Designing an antibody against a winged helix domain

The target is a winged helix DNA-binding domain-containing protein from Polynucleobacter, and the sequence used may be just one domain of it. The site spans helices, strands and an adjoining loop, mixing hydrophobic side chains with charged ones.

Target sequence: MGNTYLRFFRLMSAINNPAFPTLDDTSRKILEVVSAEAYLSNRYLTVKQLIEMNALGSKANLHSRLLGLVESGYIKLVPQSDARYKDIIPTAKTKKYFDTLSKAIKKSLEA

Starting antibody Fv, heavy and light variable domains: VH: QVQLQQSGAEVKKPGESLKISCEASGYSFTSGWIGWVRQMPGKGLEWMGIIYPGDSYKRYSPPFQGQVTITADRSITTAYLEWSSLKASDTAMYYCARINLSGDNWILDPWGQGTLVTVSS VL: DIQMTQSPDSLAVSLGERATINCESSQTLYDDLNDKNYLAWYQQKPGQPPKLLISWASDRASGVPDRFSGSGSGTSFTLTISSLQAEDVAVYYCQQYFSTPWTFGQGTRLEIK

The two are predicted to dock like this:
């Protein structure tokens, strides 16, 4: 019967599945956290809220990775009227990314 | 090689409608922002608004909210600025610009060549 | 809204001399999030669209000559042209991108004396 998580892990491998974009571990974690809040909780994290999540990494590293996700088109930053806060909003590219992962989870269950 | 090509100069009368265009090339149109800037004759620069063509999300600077409409057509990588009823005070140069998000900044680079709109009776 | 005030409104400087343009914001443009000042400088030559010169208060854009430098922090910023050349005749604008609405200074006209 094999382990379902290990089958999923193999499907997630960027080397073995060209449908998955190449993201480093920190960028992927940021995208997961931001997207879970947006899609499951119907609210957007701000840049300030994200970079203060020290379990994910240092402020400087998180901010750098966040800007990389902006450059790559996974998220957009939308300024609030208060200049200190910018909302992190997942794009359609992000939705497609997680839809692809969701298909991999379903496939791992069917084996 | 990012380029923004704007539509030509316009001469209009008060009350007429107008839609000017900004055709983008050389980058992923749906992954970036386009901004519009007004420059009244002999005056400085005023930010009018921005659009994210990927989903048509837009924001207007407060003086322009309800005064103009910003749209985009992803199929021809073109952004638009539209007036339903022009006023003489709309006489100005209008620029589109790409918002260069390198490093979380909202700078304008590059700029289109500008579209001169003249509104007179 | 953050008001941006440039000084002087115009200046004339001899070829090869230093030109200094100041920009003051009504609020700080410093963000401790990334330790950066959210200020840009643009050059607009006669009959041309604006062109980006400086971002983050001090970072020259690609292709901008070394004679252009930006400095300052918080609410007070300076654009310096160390050795004025004929092609530098233009109007110069500062812009804040710290908060919406993003605003520009009124412009500084630079002429050859």

Residues are numbered sequentially along each chain, without an antibody numbering scheme. Every structure and binding outcome here comes from computer prediction, and none from a bench measurement. The starting design is our first running best.

What happens with glutamate in place of both heavy-chain Asp55 and Gly103? The aspartate forms a salt bridge with target Lys76, and the glycine grazes target Leu67.

Result: The variant is expected to be a far weaker binder, with no reliable pose. A longer acid may misplace the salt bridge, or position 103 may lack room for a side chain.

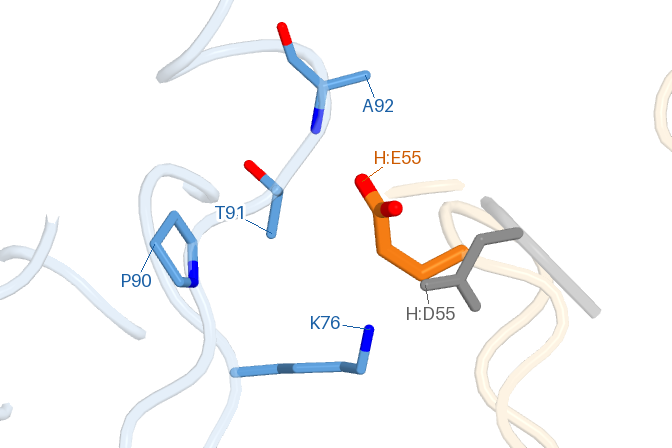
Glutamate in place of heavy-chain Asp55, overlaid on the earlier pose near target Lys76 and Thr91, with the old side chain gray, the new one orange and target residues blue. Throughout, dashed lines are the polar contacts of just the one model drawn; the discussion ignores those that don't recur across predictions.

How does phenylalanine fare in place of heavy-chain Leu101, which only brushes target Val70?

Result: It underperforms in silico and the pose becomes uncertain. So faint a contact explains little, though a rigid ring may crowd its own loop.

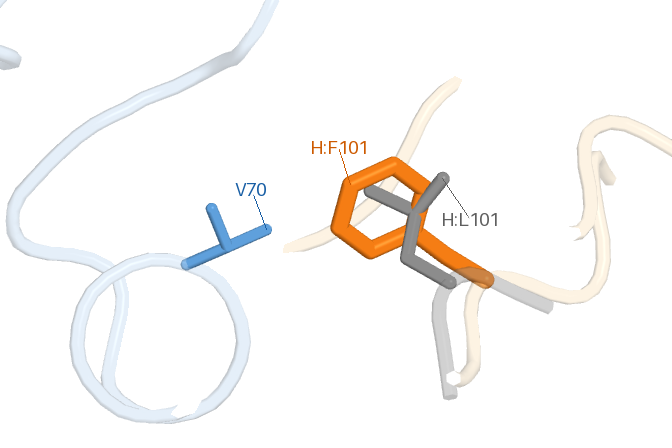
Phenylalanine in place of heavy-chain Leu101, beside target Val70.

What about asparagine in place of heavy-chain Tyr52, alanine in place of Asp55 and phenylalanine in place of Trp106, plus glutamate in place of light-chain Asn34? On the target, Tyr52 rests against Lys76 and Thr91, Asp55 pairs with Lys76, and Trp106 covers Leu77 and Pro79. Asn34 has no steady contact.

Result: This design badly underperforms in silico and finds no dependable pose. It gives up a salt bridge and aromatic surface together, so no single change can be blamed.

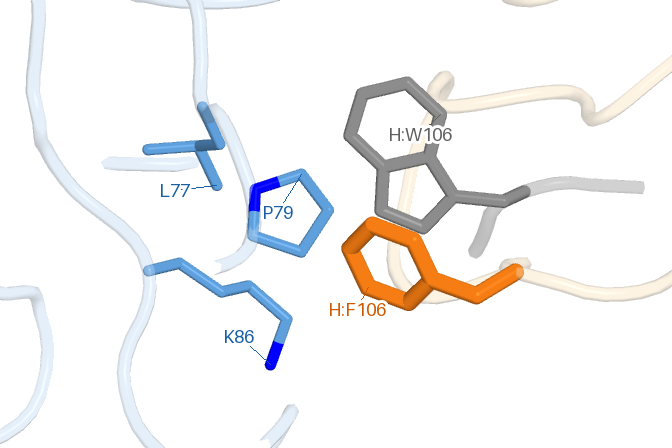
Phenylalanine in place of heavy-chain Trp106, with target Leu77, Pro79 and Lys86.

Suppose we put proline in place of heavy-chain Tyr52 and valine in place of Asp55, both neighbors of target Lys76?

Result: A much weaker binder is expected, with no settled pose. The lysine probably loses both a ring along its hydrocarbon stem and a countercharge at its tip, and proline may distort the loop.

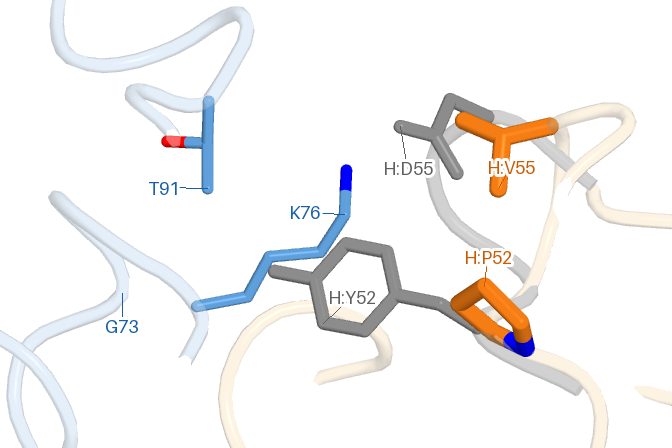
Proline and valine in place of heavy-chain Tyr52 and Asp55, overlaid on the earlier pose near target Gly73, Lys76 and Thr91.

What follows from glutamine in place of heavy-chain Tyr52 and methionine in place of Asp104, with threonine in place of light-chain Phe98 and alanine in place of Ser99? Tyr52 lies against target Lys76 and Thr91, Asp104 against target Lys86, and the light-chain pair skims target Ala83.

Result: The combination underperforms by a wide margin in silico, and its placement is unreliable. Losing aromatic rings from both chains is a plausible cause, though nothing isolates it.

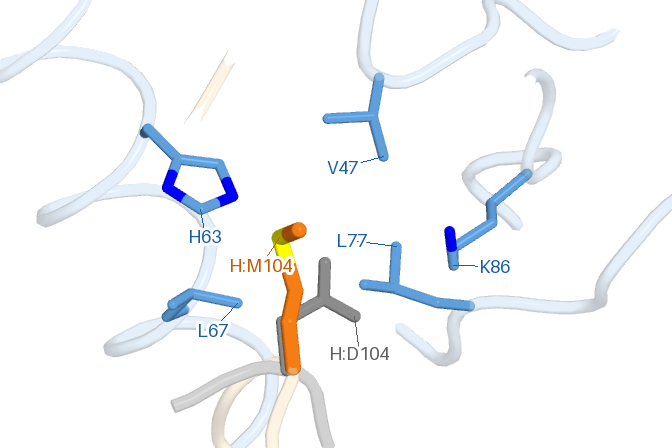
Methionine in place of heavy-chain Asp104, overlaid on the earlier pose among target Val47, His63, Leu67, Leu77 and Lys86.

What does arginine do in place of heavy-chain Trp33, whose ring lies on target Lys76 and Val78?

Result: This change alone is expected to make a far weaker binder, without a credible pose. Arginine likely covers the valine poorly while bringing positive charge toward the lysine.

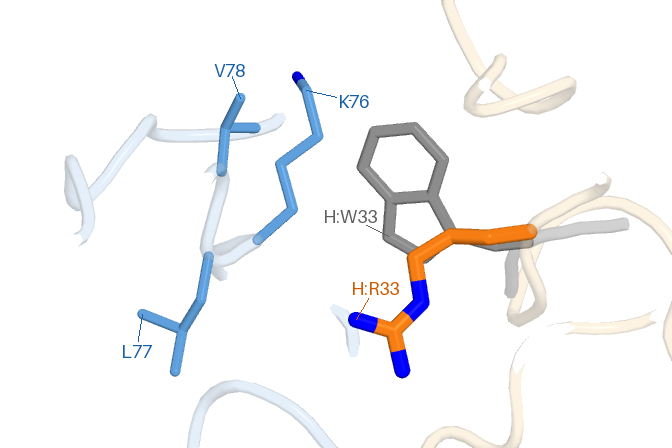
Arginine in place of heavy-chain Trp33, with target Lys76, Leu77 and Val78.

And tyrosine in place of light-chain Leu33, which leans on target Lys48?

Result: It outperforms the start in silico and becomes the running best. Tyrosine keeps the Lys48 contact, reaches target Ile51 and Glu52, and hydrogen-bonds to Glu52. Heavy-chain Trp33 also gains a hydrogen bond to the backbone of target Leu77. A polar-tipped side chain may suit this charged helix better than leucine does.

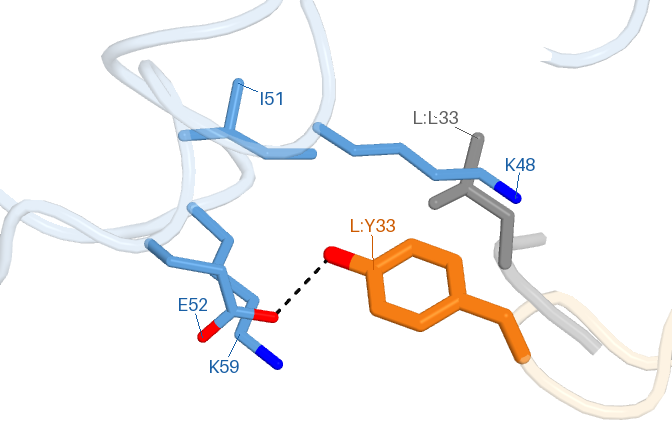
Tyrosine in place of light-chain Leu33, with the old binder overlaid on the new pose near target Lys48, Ile51 and Glu52.

What comes of glutamate in place of light-chain Phe98? In the running best, this residue lies against target Arg84 and shares a backbone hydrogen bond with target Ala83.

Result: The variant is expected to be a much weaker binder, and no clear pose emerges. An acid beside arginine looks attractive, but it sacrifices the ring's packing and may be repelled by target Asp82.

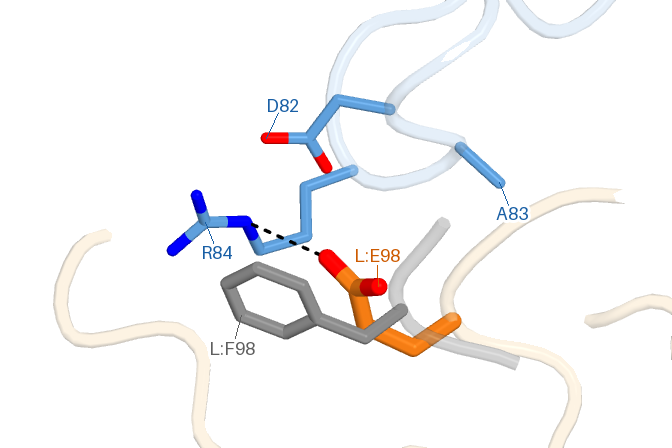
Glutamate in place of light-chain Phe98, with target Asp82, Ala83 and Arg84.

What if we combine threonine in place of heavy-chain Ser28 and tyrosine in place of Asp104 with tyrosine in place of light-chain Phe98 and isoleucine in place of Thr100? Ser28 has no steady contact, and Asp104 now hydrogen-bonds to target His63. Phe98 meets target Ala83 and Arg84, while Thr100 hydrogen-bonds to the backbone of target Ser81.

Result: A stronger binder is expected, and all four changes carry forward. Heavy-chain Tyr104 nestles among target Val47, His63, Leu66, Leu67, Leu77 and Lys86, still bonding to His63, while Thr28 just reaches target Glu71. Light-chain Tyr98 adds a hydrogen bond to Arg84, and Ile100 rests on target Pro79 while keeping the backbone-to-backbone bond to Ser81. Filling the largely hydrophobic pocket at 104 is an appealing explanation, but the credit belongs to the group.

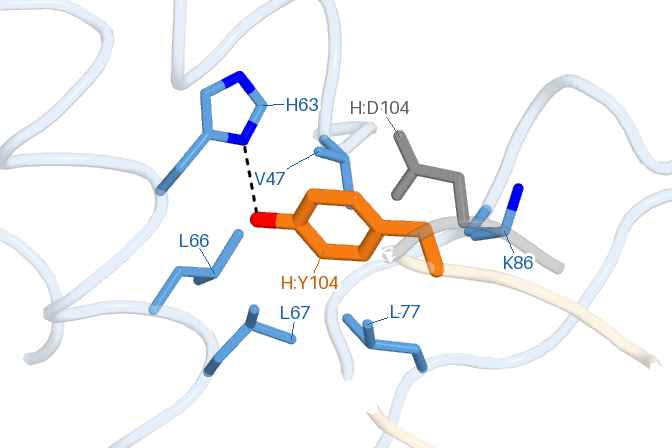
Tyrosine in place of heavy-chain Asp104, among target Val47, His63, Leu66, Leu67, Leu77 and Lys86.

How about threonine in place of light-chain Tyr97, which makes only glancing contact with target Ala83?

Result: This outperforms the running best in silico and is kept. Threonine's own contact is just as faint, and the differences lie in the heavy chain. Trp33 gains target Pro79, Arg59 hydrogen-bonds to target Ser81, and Trp106 shifts from target Leu77 to Val78. The smaller residue may let neighboring loops settle differently.

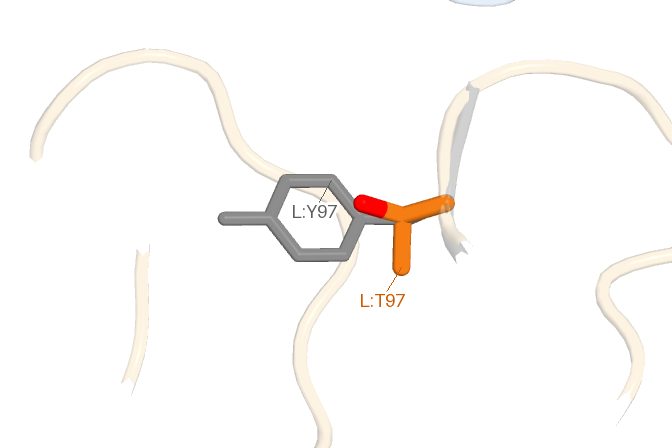
Threonine in place of light-chain Tyr97, with no target residue near enough to draw.

What happens with tryptophan in place of heavy-chain Arg59 and asparagine in place of light-chain Asp31? Arg59 hydrogen-bonds to target Ser81 and the backbone of Pro79. Asp31 forms salt bridges with target Lys48 and Arg84.

Result: In silico the pair underperforms severely, leaving no trustworthy pose. Neutral asparagine cannot form salt bridges, and tryptophan lacks arginine's flexible reach, so either loss could matter.

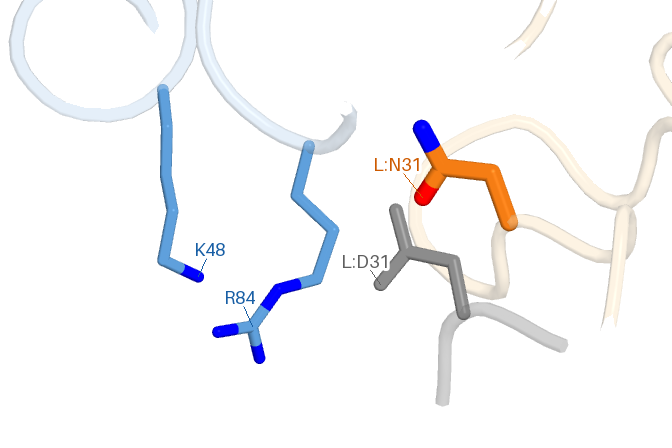
Asparagine in place of light-chain Asp31, with target Lys48 and Arg84.

What would proline do in place of light-chain Ile100, which touches target Pro79 and bonds backbone to backbone with Ser81?

Result: Expect a far weaker binder, with no convincing pose. Proline has no amide hydrogen and restricts the backbone, so it probably disrupts the pairing with Ser81.

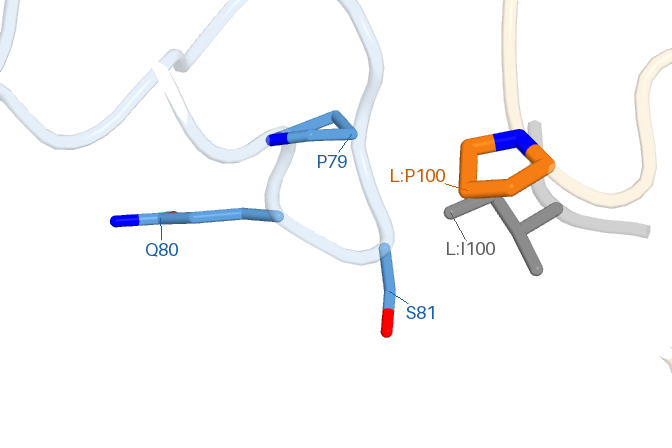
Proline in place of light-chain Ile100, with target Pro79, Gln80 and Ser81.

What about threonine in place of heavy-chain Ser31, arginine in place of Tyr52 and leucine in place of Tyr104, plus arginine in place of light-chain Tyr33? Ser31 skims target Val70 through Gly73, Tyr52 lies on target Lys76, and Tyr104 fills the pocket by target His63. Tyr33 meets target Lys48 and Glu52.

Result: The set underperforms heavily in silico, and the pose is unresolved. Each arginine would sit near a target lysine, and leucine may underfill the pocket, but these effects cannot be separated.

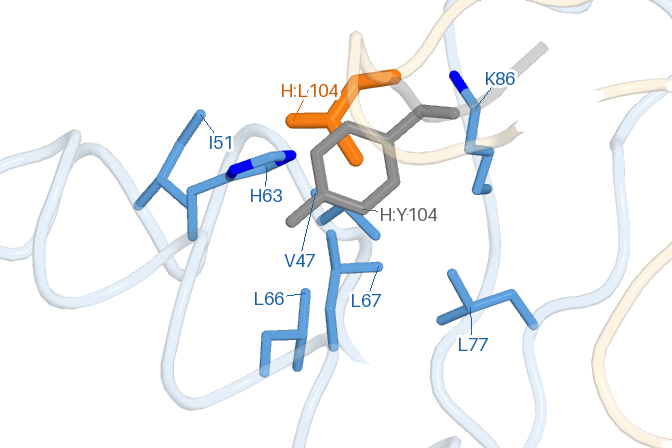
Leucine in place of heavy-chain Tyr104, with target Val47, His63, Leu67, Leu77 and Lys86.

Now what of threonine in place of heavy-chain Ser31, at the fringe by target Glu71, together with tryptophan in place of Tyr52, which rests on target Lys76?

Result: The pair is expected to give a stronger binder and becomes the running best. Thr31 packs against Glu71, and Trp52 stays on Lys76. Heavy-chain Trp106 gains target Ala83, although Tyr104 loses its Leu66 contact and a hydrogen bond to His63. The extra methyl group, the broader ring or both may improve the fit.

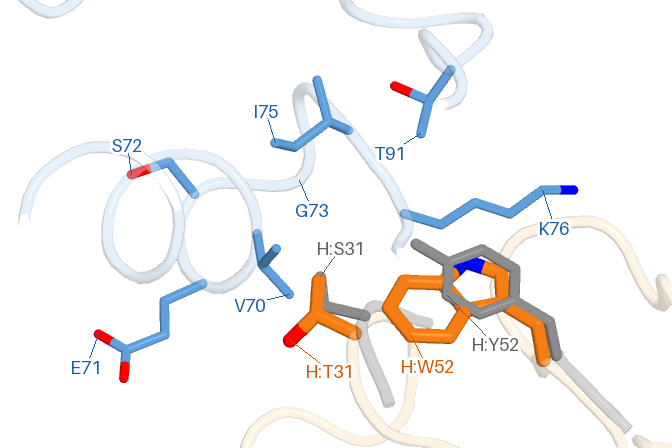
Threonine and tryptophan in place of heavy-chain Ser31 and Tyr52, with target Val70, Glu71 and Lys76.

How does leucine do in place of heavy-chain Trp106? The tryptophan spans target Val78, Pro79, Ala83 and Lys86, and hydrogen-bonds to the Ala83 backbone.

Result: Leucine underperforms in silico. It retains only Pro79 and Lys86, while heavy-chain Tyr104 regains a hydrogen bond to His63 but loses its packing on Lys86. Hydrophobicity alone seems insufficient without tryptophan's breadth and ring NH.

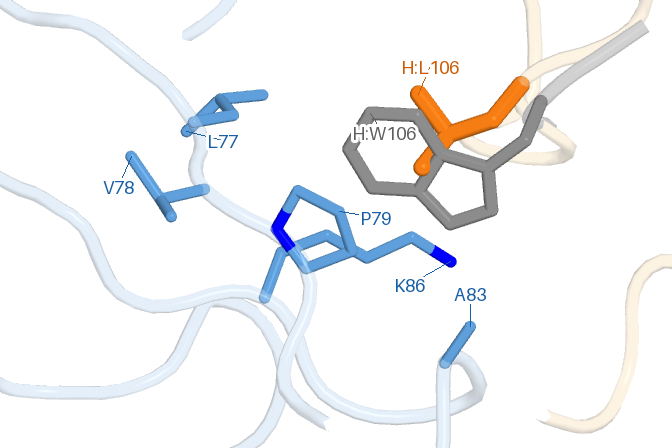
Leucine in place of heavy-chain Trp106, with target Val78, Pro79, Ala83 and Lys86.

What follows from glycine in place of heavy-chain Ile50 and aspartate in place of light-chain Tyr98? Ile50 grazes target Pro79, while Tyr98 packs against target Arg84 and hydrogen-bonds to it and to the Ala83 backbone.

Result: A weaker binder is expected. Gly50 has no steady contact. Asp98 keeps the backbone bond and forms a salt bridge with Arg84, but sits near the like-charged target Asp82. Light-chain Asp31 loses its own bridge to Arg84, and heavy-chain Arg59 its bond to Ser81, despite added heavy-chain packing on target Val70 and Lys76. The new salt bridge may merely displace an old one, though the glycine could also contribute.

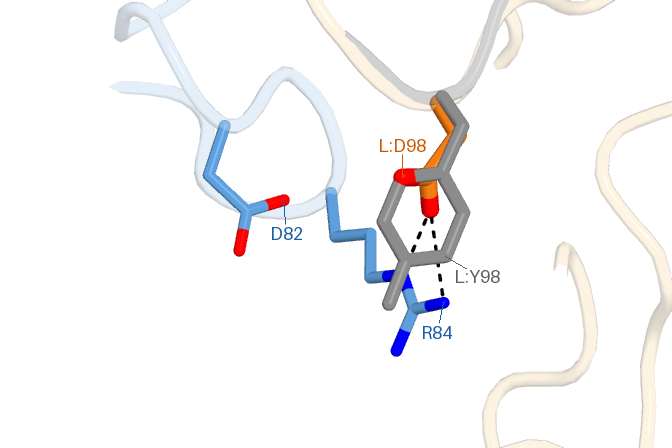
Aspartate in place of light-chain Tyr98, with target Asp82 and Arg84.

And glutamate in place of light-chain Tyr33, which lies against target Lys48 and Glu52 and hydrogen-bonds to the latter?

Result: It performs about equally in silico, and tyrosine stays. Glutamate only brushes target Lys48 and Tyr85, so the contacts do not explain the tie. Evidently the ring and its Glu52 bond are not essential to the prediction at this stage.

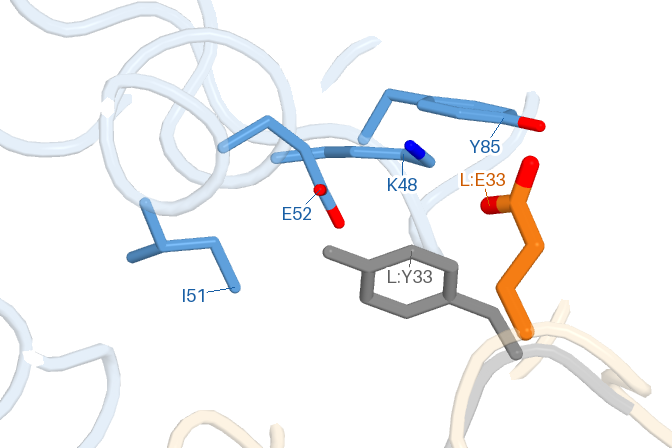
Glutamate in place of light-chain Tyr33, with target Lys48, Ile51, Glu52 and Tyr85.

The overall best is the design from the fourteenth trial, expected to be a far stronger binder than the start, with a confidently predicted interface. It carries heavy-chain Thr28, Thr31, Trp52 and Tyr104, and light-chain Tyr33, Thr97, Tyr98 and Ile100.

Final sequence: VH: QVQLQQSGAEVKKPGESLKISCEASGYTFTTGWIGWVRQMPGKGLEWMGIIWPGDSYKRYSPPFQGQVTITADRSITTAYLEWSSLKASDTAMYYCARINLSGYNWILDPWGQGTLVTVSS VL: DIQMTQSPDSLAVSLGERATINCESSQTLYDDYNDKNYLAWYQQKPGQPPKLLISWASDRASGVPDRFSGSGSGTSFTLTISSLQAEDVAVYYCQQTYSIPWTFGQGTRLEIK

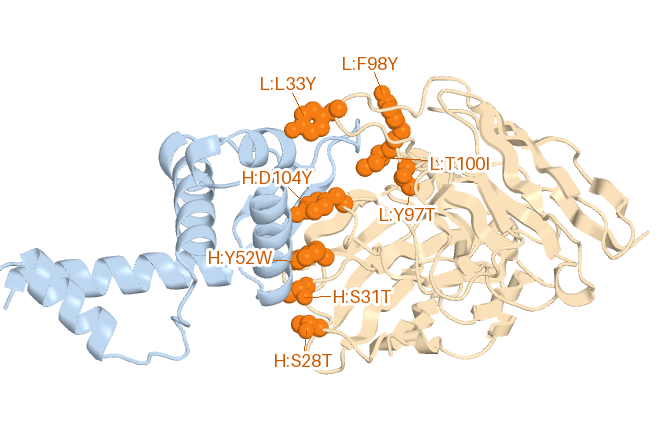
The whole final complex, with the target pale blue, the binder pale orange and side chains that differ from the start shown as orange spheres.

So what does this target want? The predictions favor aromatic cover along its stretch from Lys76 to Pro79, with tryptophans at heavy-chain 33 and 106 best supported by single changes. They also favor a ring at heavy-chain 52 and Asp55 beside target Lys76, and tyrosine at heavy-chain 104 in the pocket by target His63, although these were tested only in groups.

Around the target's Ser81 to Arg84 loop, the favored design uses heavy-chain Arg59 for hydrogen bonds, light-chain Asp31 for countercharge, an aromatic at light-chain 98 and an unhindered backbone at light-chain 100. Threonine is preferred to tyrosine at light-chain 97, while light-chain 33 accepts tyrosine or glutamate. The predictions argue against arginine near target Lys76, acids at light-chain 98, proline at light-chain 100, phenylalanine at heavy-chain 101 and trading heavy-chain Trp106 for a smaller side chain.